Designing a nanobody against the immunity protein Imm1

How does a protein grip a surface where acidic side chains lie among aromatic rings and small nonpolar groups? Covering the nonpolar parts is favorable, but every carboxylate that loses its water needs a new partner. This site on the bacterial immunity protein Imm1 poses that problem to a nanobody, whose three binding loops (CDR1, CDR2 and CDR3) rise from a supporting framework. Every structure and verdict here is a computed view of the interface, and none is a laboratory measurement.

Target sequence: MSQPWVILTRRYGGDTRSPSVAQLAEAVAELYHEILPGMTENDYAEHGAASLCHGFDDGPMYVLEVDRLREVTWEEWGDQDYEQELAPPRRMREVTEDQALRLWSWLAEGQIDRVRSLPWE

Starting nanobody: QVQLVESGGGLVQAGGSLRLSCAASGNTFSRYRRGWYRQTPGSQRELVATIYIGPSGTAGNTNYVDSVKGRFTISGDNAKNTVYLQMSSLKPEDTAVYYCNLHAIDKGSPGRYYYWGQGTQVTVSS

Co-folded model of the target and the binder:
């Protein structure tokens, strides 16, 4: 059976394989709350999102992107290289920090069907 | 580096139409989304429409916010690296600054990037 893998990519880049719950929480918190000296609104807009990927060696990859606007995007890909979009992206707005962490935790645990069945827009 | 330039904004009466354009230069990504967002003073930028562009340059899935479905259409011209937002049946509540973006989703550092234009004003009078 192909092995699943999980990668967190934070808003400034950098991949964390098999992230802990604490690492997921830190990434959501920095999206929602971080203010750095010298950063402009444009800098935050350019680095406004982080993603968690749950993928399989032989094909499908599922992605939850969380952004600073408190929107979450659900993506389903038939490959690991973003070539085959299986469905239009689905969005959820006004997502709280706790809800975003819960969504990422479900995806990290491989609960694909649970995430897919949520009331996406 | 990717640069985006919006054009086509202006003043229009309710019920009218406008076509916004967004030309991209410097794009080296083969998998990305192009989009339109809008913002009014005192509010956060909100999604209006997106379109996926795959490795063949062929437009894929589109997505729209509910308030514009049936009235707005996003489309692309791959040869010109340009996306359009055709806006019809405009309402005063569509008044906003409209920003285009390019959302790079290729595998590669440094993660997922949003490139933004400077915005174009759309004003819909009653």

Each mutant is made from, and compared with, the baseline, the best design so far. Imm1 residues are marked as the target's; all others belong to the nanobody.

1. Should phenylalanine in place of Tyr52 and alanine in place of Gly54, both in CDR2, be expected to gain binding? Prediction: No, the mutant loses binding. Tyr52 rests against target Trp77 and Glu85 and hydrogen-bonds to the backbone of target Tyr82, while Gly54 has no steady contact. Phenylalanine lacks the hydroxyl for that bond, but the mutant cannot be placed reliably, so the cause is uncertain.

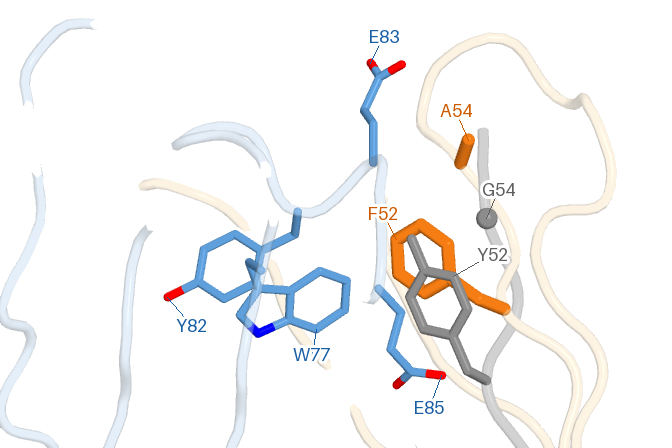
Phenylalanine in place of Tyr52 and alanine in place of Gly54, with old side chains gray, new ones orange, and target Trp77, Tyr82 and Glu85 blue. These views use one predicted model apiece and draw its polar contacts as dashes; the text follows the consensus of the predictions, so the two can differ.

2. What is the net effect of asparagine in place of Pro55 (CDR2) and arginine in place of Pro110 (CDR3)? Prediction: A net gain in binding, and both replacements are kept. Pro110 only grazes the target, whereas Arg110 lies against target Ile7 and Thr9 and forms a salt bridge with target Asp15. Position 55 brushes target Glu83 either way. The new charge pair plausibly helps, though neither replacement is tested alone.

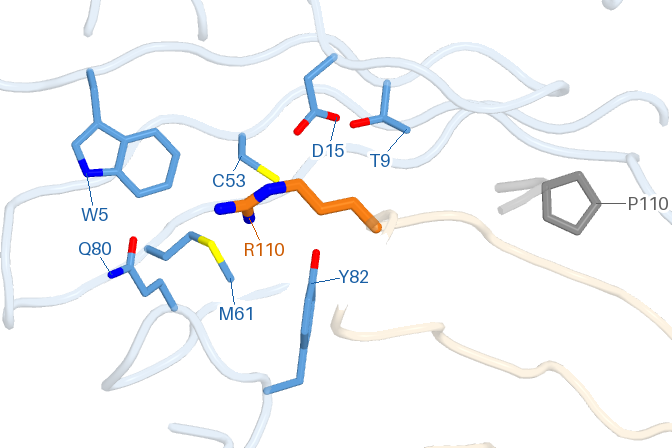
Arginine in place of Pro110 near target Thr9 and Asp15, with the old binder overlaid on the new pose.

3. Is binding diminished with isoleucine in place of Arg31 (CDR1) and methionine in place of Tyr114 (CDR3)? Prediction: No, it is enhanced, and this becomes the baseline. Position 31 gives up its salt bridge to target Glu83, and position 114 its hydrogen bonds to target Glu46 and Glu65. The nanobody shifts, bringing Tyr32 against target Tyr82 and pairing framework Arg45 with target Glu46, while Arg33 loses its salt bridges. This mixed exchange does not clearly explain the gain.

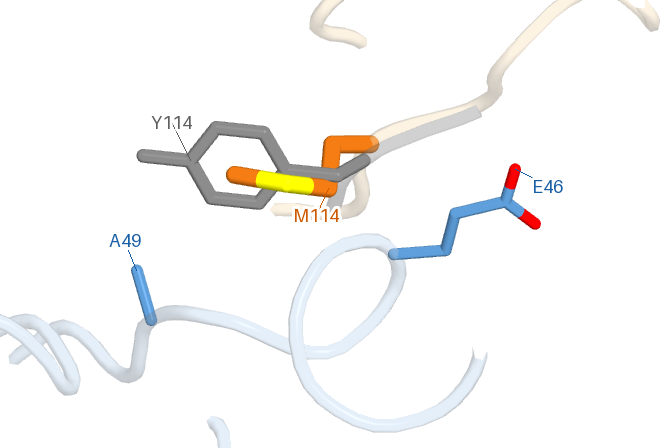
Methionine in place of Tyr114 near target Glu46 and Ala49, with the old binder overlaid on the new pose.

4. Do arginine in place of Tyr52 and alanine in place of Met114 weaken or strengthen the association? Prediction: They weaken it greatly. Tyr52 leans on target Trp77, while Met114 only skims target Glu46 and Ala49. Losing the aromatic contact may matter, but no dependable pose emerges to show it.

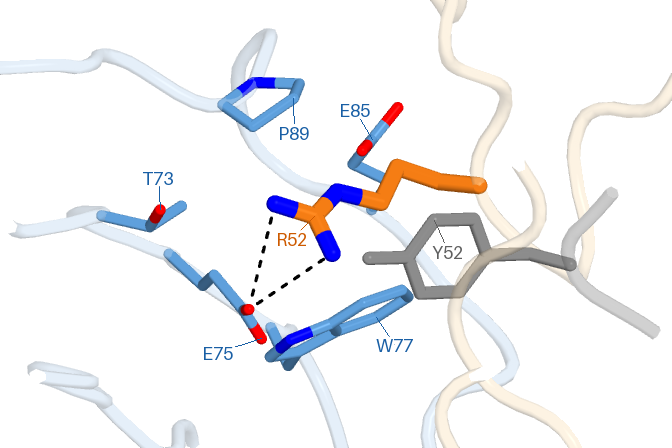
Arginine in place of Tyr52, with target Glu75, Trp77 and Glu85.

5. Claim: lysine in place of Asn55 and threonine in place of Ser109 (CDR3) improve on the baseline. Agree or disagree? Prediction: Agree, the mutant binds better, and both replacements carry forward. Asn55 hydrogen-bonds to target Asp81; Lys55 lies against that residue and bonds to it backbone to backbone. Thr109 keeps serine's hydrogen bond to target Asp15, and Tyr113 gains one to the backbone of target Gly14. Lysine's charge may suit the acidic loop, although no salt bridge appears.

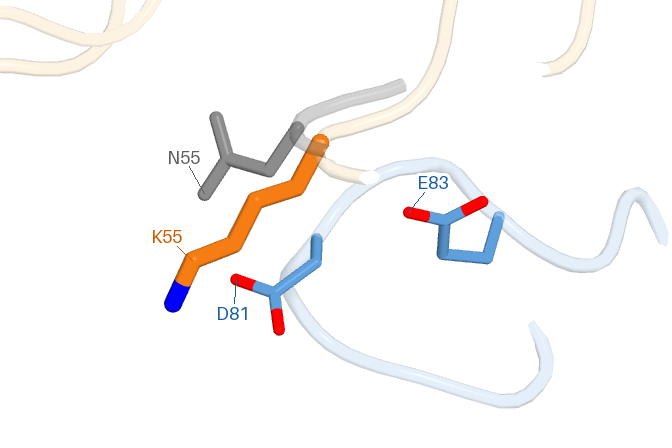
Lysine in place of Asn55, with target Asp81 and Glu83.

6. Should lysine in place of Tyr32 (CDR1) and phenylalanine in place of Tyr52 be expected to gain binding? Prediction: No, the mutant loses a great deal. Lys32 drops tyrosine's contact with target Tyr82, while Phe52 still meets target Trp77. The nanobody moves, breaking the Arg45 salt bridge and the Lys55 backbone bond to target Asp81. Either replacement could be responsible.

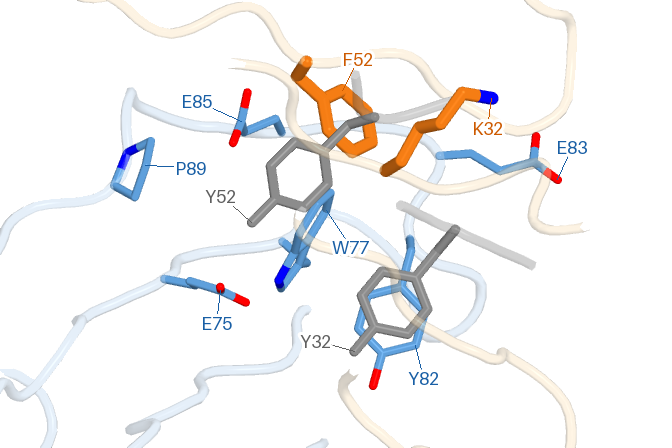
Phenylalanine in place of Tyr52 and lysine in place of Tyr32, with target Trp77, Tyr82 and Glu85.

7. What is the net effect of phenylalanine in place of Tyr52 and asparagine in place of Lys55? Prediction: A large net loss in binding. Phe52 keeps target Trp77 and adds target Glu85, but Asn55 abandons target Asp81 and leans toward target Glu83. The Arg45 salt bridge also goes, suggesting that small CDR2 changes reach across the interface.

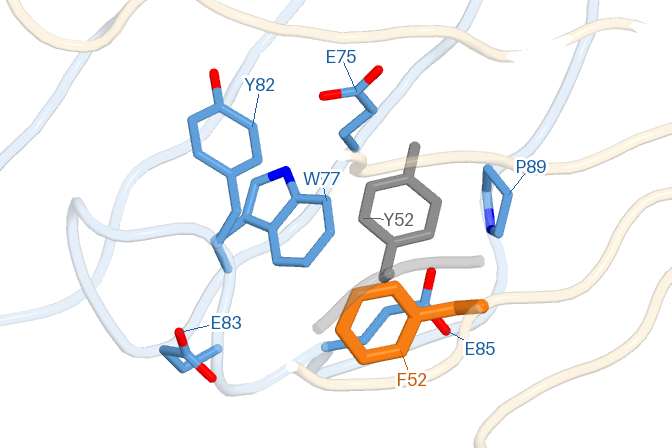
Phenylalanine in place of Tyr52, with target Trp77, Glu83 and Glu85.

8. Is binding diminished with alanine in place of Gly54 and isoleucine in place of Gly111 (CDR3)? Prediction: Yes, sharply. Both glycines make only glancing contact. In a shifted pose, Ala54 grazes target Glu85 and Ile111 meets target Gly13, while Arg45 loses target Glu46. Glycine permits tight turns and close approach, which these loops may need.

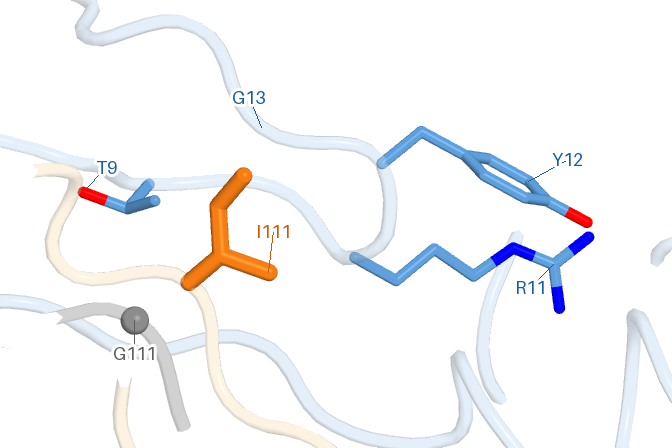
Isoleucine in place of Gly111 near target Thr9 and Gly13, with the old binder overlaid on the new pose.

9. On the present baseline, do phenylalanine in place of Tyr52 and alanine in place of Gly54 weaken or strengthen the association? Prediction: They weaken it greatly. Phe52 extends its contacts beyond target Trp77 to target Tyr82, Glu83 and Glu85, and Ala54 just brushes target Glu83. Meanwhile Lys55 lets go of target Asp81. Wider contact by one ring apparently cannot compensate for a disturbed loop.

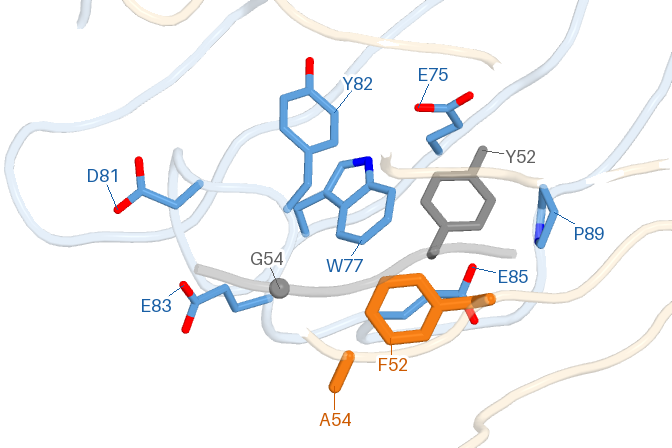
Phenylalanine in place of Tyr52 and alanine in place of Gly54, with target Trp77, Asp81 and Glu83.

10. Claim: alanine in place of Ser56 (CDR2) and aspartate in place of Tyr113 (CDR3) improve on the baseline. Agree or disagree? Prediction: Disagree; the mutant binds worse. Ser56 hydrogen-bonds to target Glu83, and Tyr113 to target Gly14 and Asp15. Neither successor holds a steady contact. Alanine has no hydroxyl to offer, and aspartate is probably repelled by target Asp15.

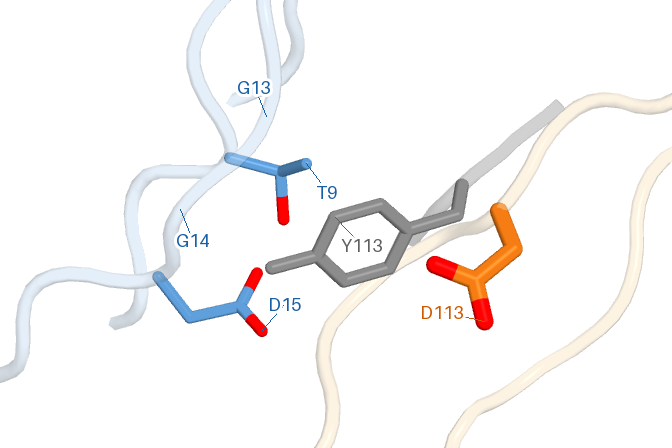
Aspartate in place of Tyr113, with target Thr9, Gly14 and Asp15.

11. Should phenylalanine in place of Tyr52 and tryptophan in place of Tyr113 be expected to gain binding? Prediction: No, binding falls steeply. Phe52 stays on target Trp77, but the pose changes, and position 113 leaves target Thr9, Gly14 and Asp15 for target His47. The bulkier ring may be unable to reproduce tyrosine's hydrogen bonds, though Phe52 could also contribute.

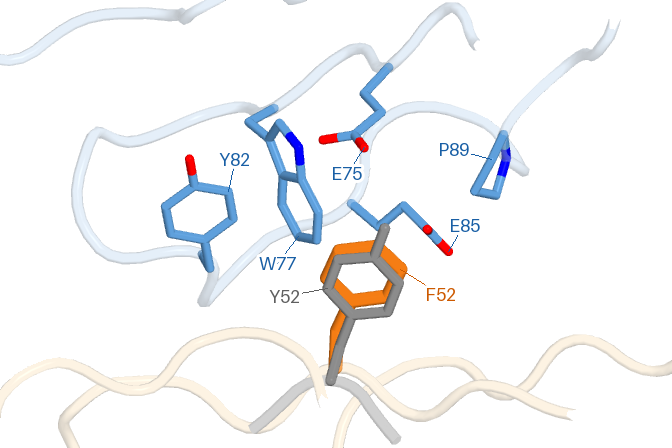
Phenylalanine in place of Tyr52, with target Glu75, Trp77 and Tyr82.

12. What is the net effect of asparagine in place of Ser56 and lysine in place of Gly111? Prediction: A large net loss in binding. Asn56 forfeits serine's hydrogen bonds to target Glu83, and Lys111, like glycine, scarcely reaches target Asp15. The nanobody shifts and loses the Arg45 salt bridge. Positive charge near an acid seems insufficient without suitable geometry.

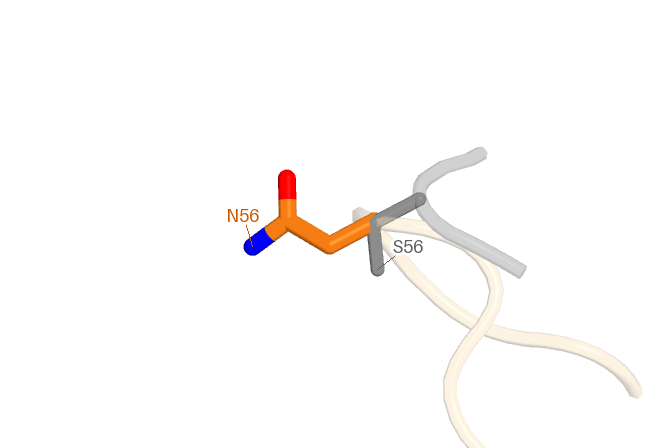
Asparagine in place of Ser56, with the old binder overlaid on the new pose and no target residue near enough to draw.

13. Is binding diminished with histidine in place of Tyr52 and serine in place of Thr109? Prediction: Yes, severely. Ser109 preserves the contacts with target Asp15, while His52 retains target Trp77 and adds a bond to the backbone of target Tyr82. However, Arg45 loses target Glu46 and Lys55 its backbone bond to target Asp81. Those indirect losses may outweigh the local gain.

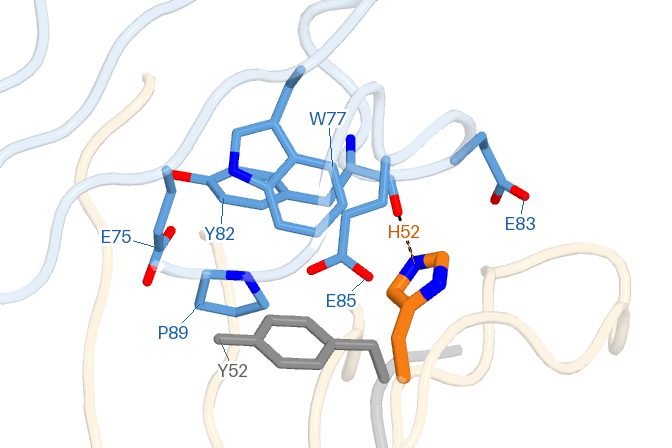
Histidine in place of Tyr52, with target Trp77, Tyr82 and Glu85.

14. Do arginine in place of Gly54 and lysine in place of Arg112 (CDR3) weaken or strengthen the association? Prediction: They weaken it greatly. Arg112 bridges target Glu65 and Glu75, hydrogen-bonds to target Thr9 and Tyr82, and lies against target Cys53 and Val63. Lys112 keeps only target Glu65 and adds target Ser51, probably because its amine cannot span partners as arginine's broad guanidinium does. Arg54, now against target Glu83, may also contribute to the shifted pose.

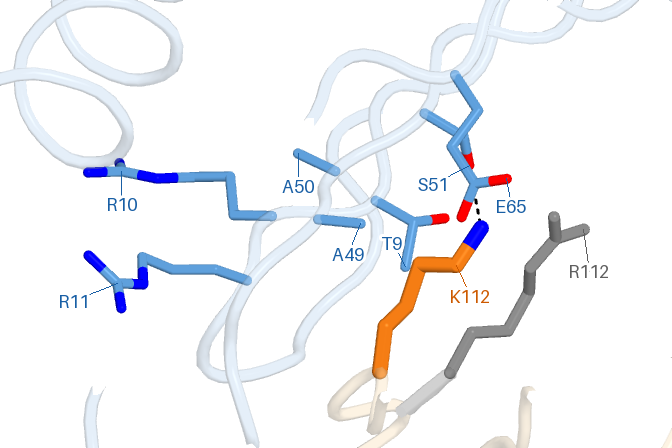
Lysine in place of Arg112 near target Thr9, Ser51 and Glu65, with the old binder overlaid on the new pose.

15. Claim: histidine in place of Gly54 and tyrosine in place of Lys55 improve on the baseline. Agree or disagree? Prediction: Disagree; the mutant binds far worse. His54 adds hydrogen bonds to the backbone of target Tyr82 and Glu83, but Tyr55 lacks lysine's backbone bond to target Asp81. Arg112 and Tyr113 also lose hydrogen bonds, so bulk in CDR2 may unsettle CDR3.

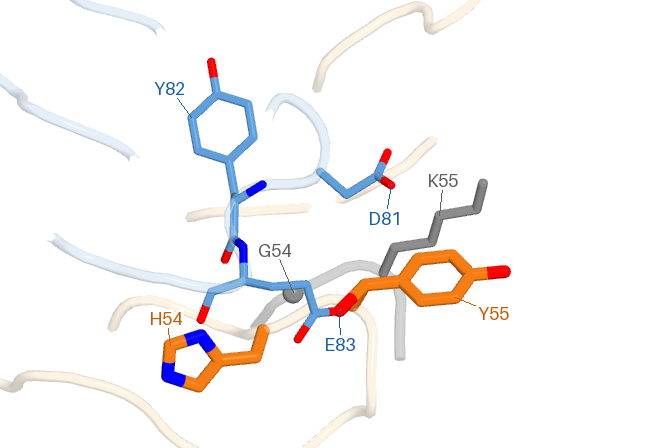
Tyrosine in place of Lys55 and histidine in place of Gly54, with target Asp81, Tyr82 and Glu83.

16. Should threonine in place of Ser56 and phenylalanine in place of Arg110 be expected to gain binding? Prediction: No, the loss is large. Thr56 retains serine's bonds to target Glu83. In this baseline, Arg110 rests on target Trp5 and pairs with target Asp57; Phe110 keeps only the ring contact. The missing salt bridge is a likely cause, though it is not isolated.

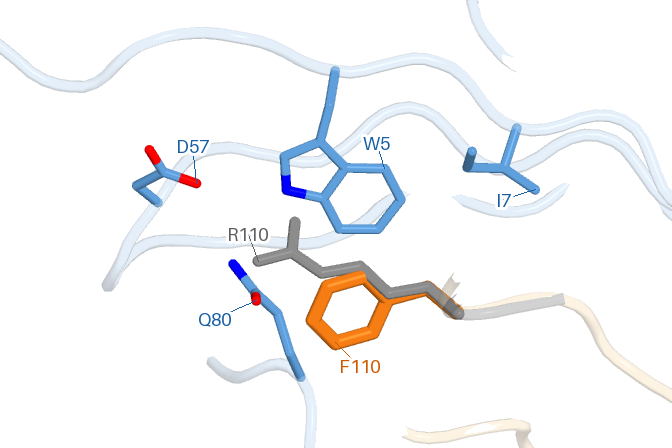
Phenylalanine in place of Arg110, with target Trp5, Ile7 and Asp57.

The best design overall is mutant 5, predicted to bind far better than the start. It carries Ile31, Lys55, Thr109, Arg110 and Met114.

Final nanobody: QVQLVESGGGLVQAGGSLRLSCAASGNTFSIYRRGWYRQTPGSQRELVATIYIGKSGTAGNTNYVDSVKGRFTISGDNAKNTVYLQMSSLKPEDTAVYYCNLHAIDKGTRGRYMYWGQGTQVTVSS

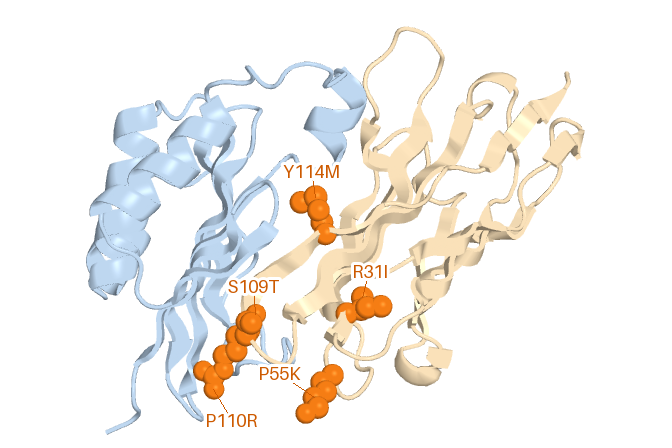
The final complex, with the target pale blue, the nanobody pale orange, and side chains that differ from the start as orange spheres.

What does Imm1 want from a binder? The predictions favor arginines that combine charge pairing with packing: Arg112 between target Glu65 and Glu75, Arg110 at target Trp5 and Asp57, and framework Arg45 at target Glu46. They favor hydroxyl groups beside other acids, with Thr109 and Tyr113 at target Asp15 and Ser56 at target Glu83. Tyr32 and Tyr52 cover target Tyr82 and Trp77 respectively, while Lys55 holds target Asp81 through the backbone.

Because replacements come in pairs, advice on single positions remains an inference. Still, every mutant that replaces Tyr52, Gly54 or Gly111 is predicted to bind worse, as are those that alter Ser56, Arg110, Arg112 or Tyr113. The predictions favor keeping these residues, and avoiding bulk or charge that adds a local contact while disrupting polar bonds elsewhere.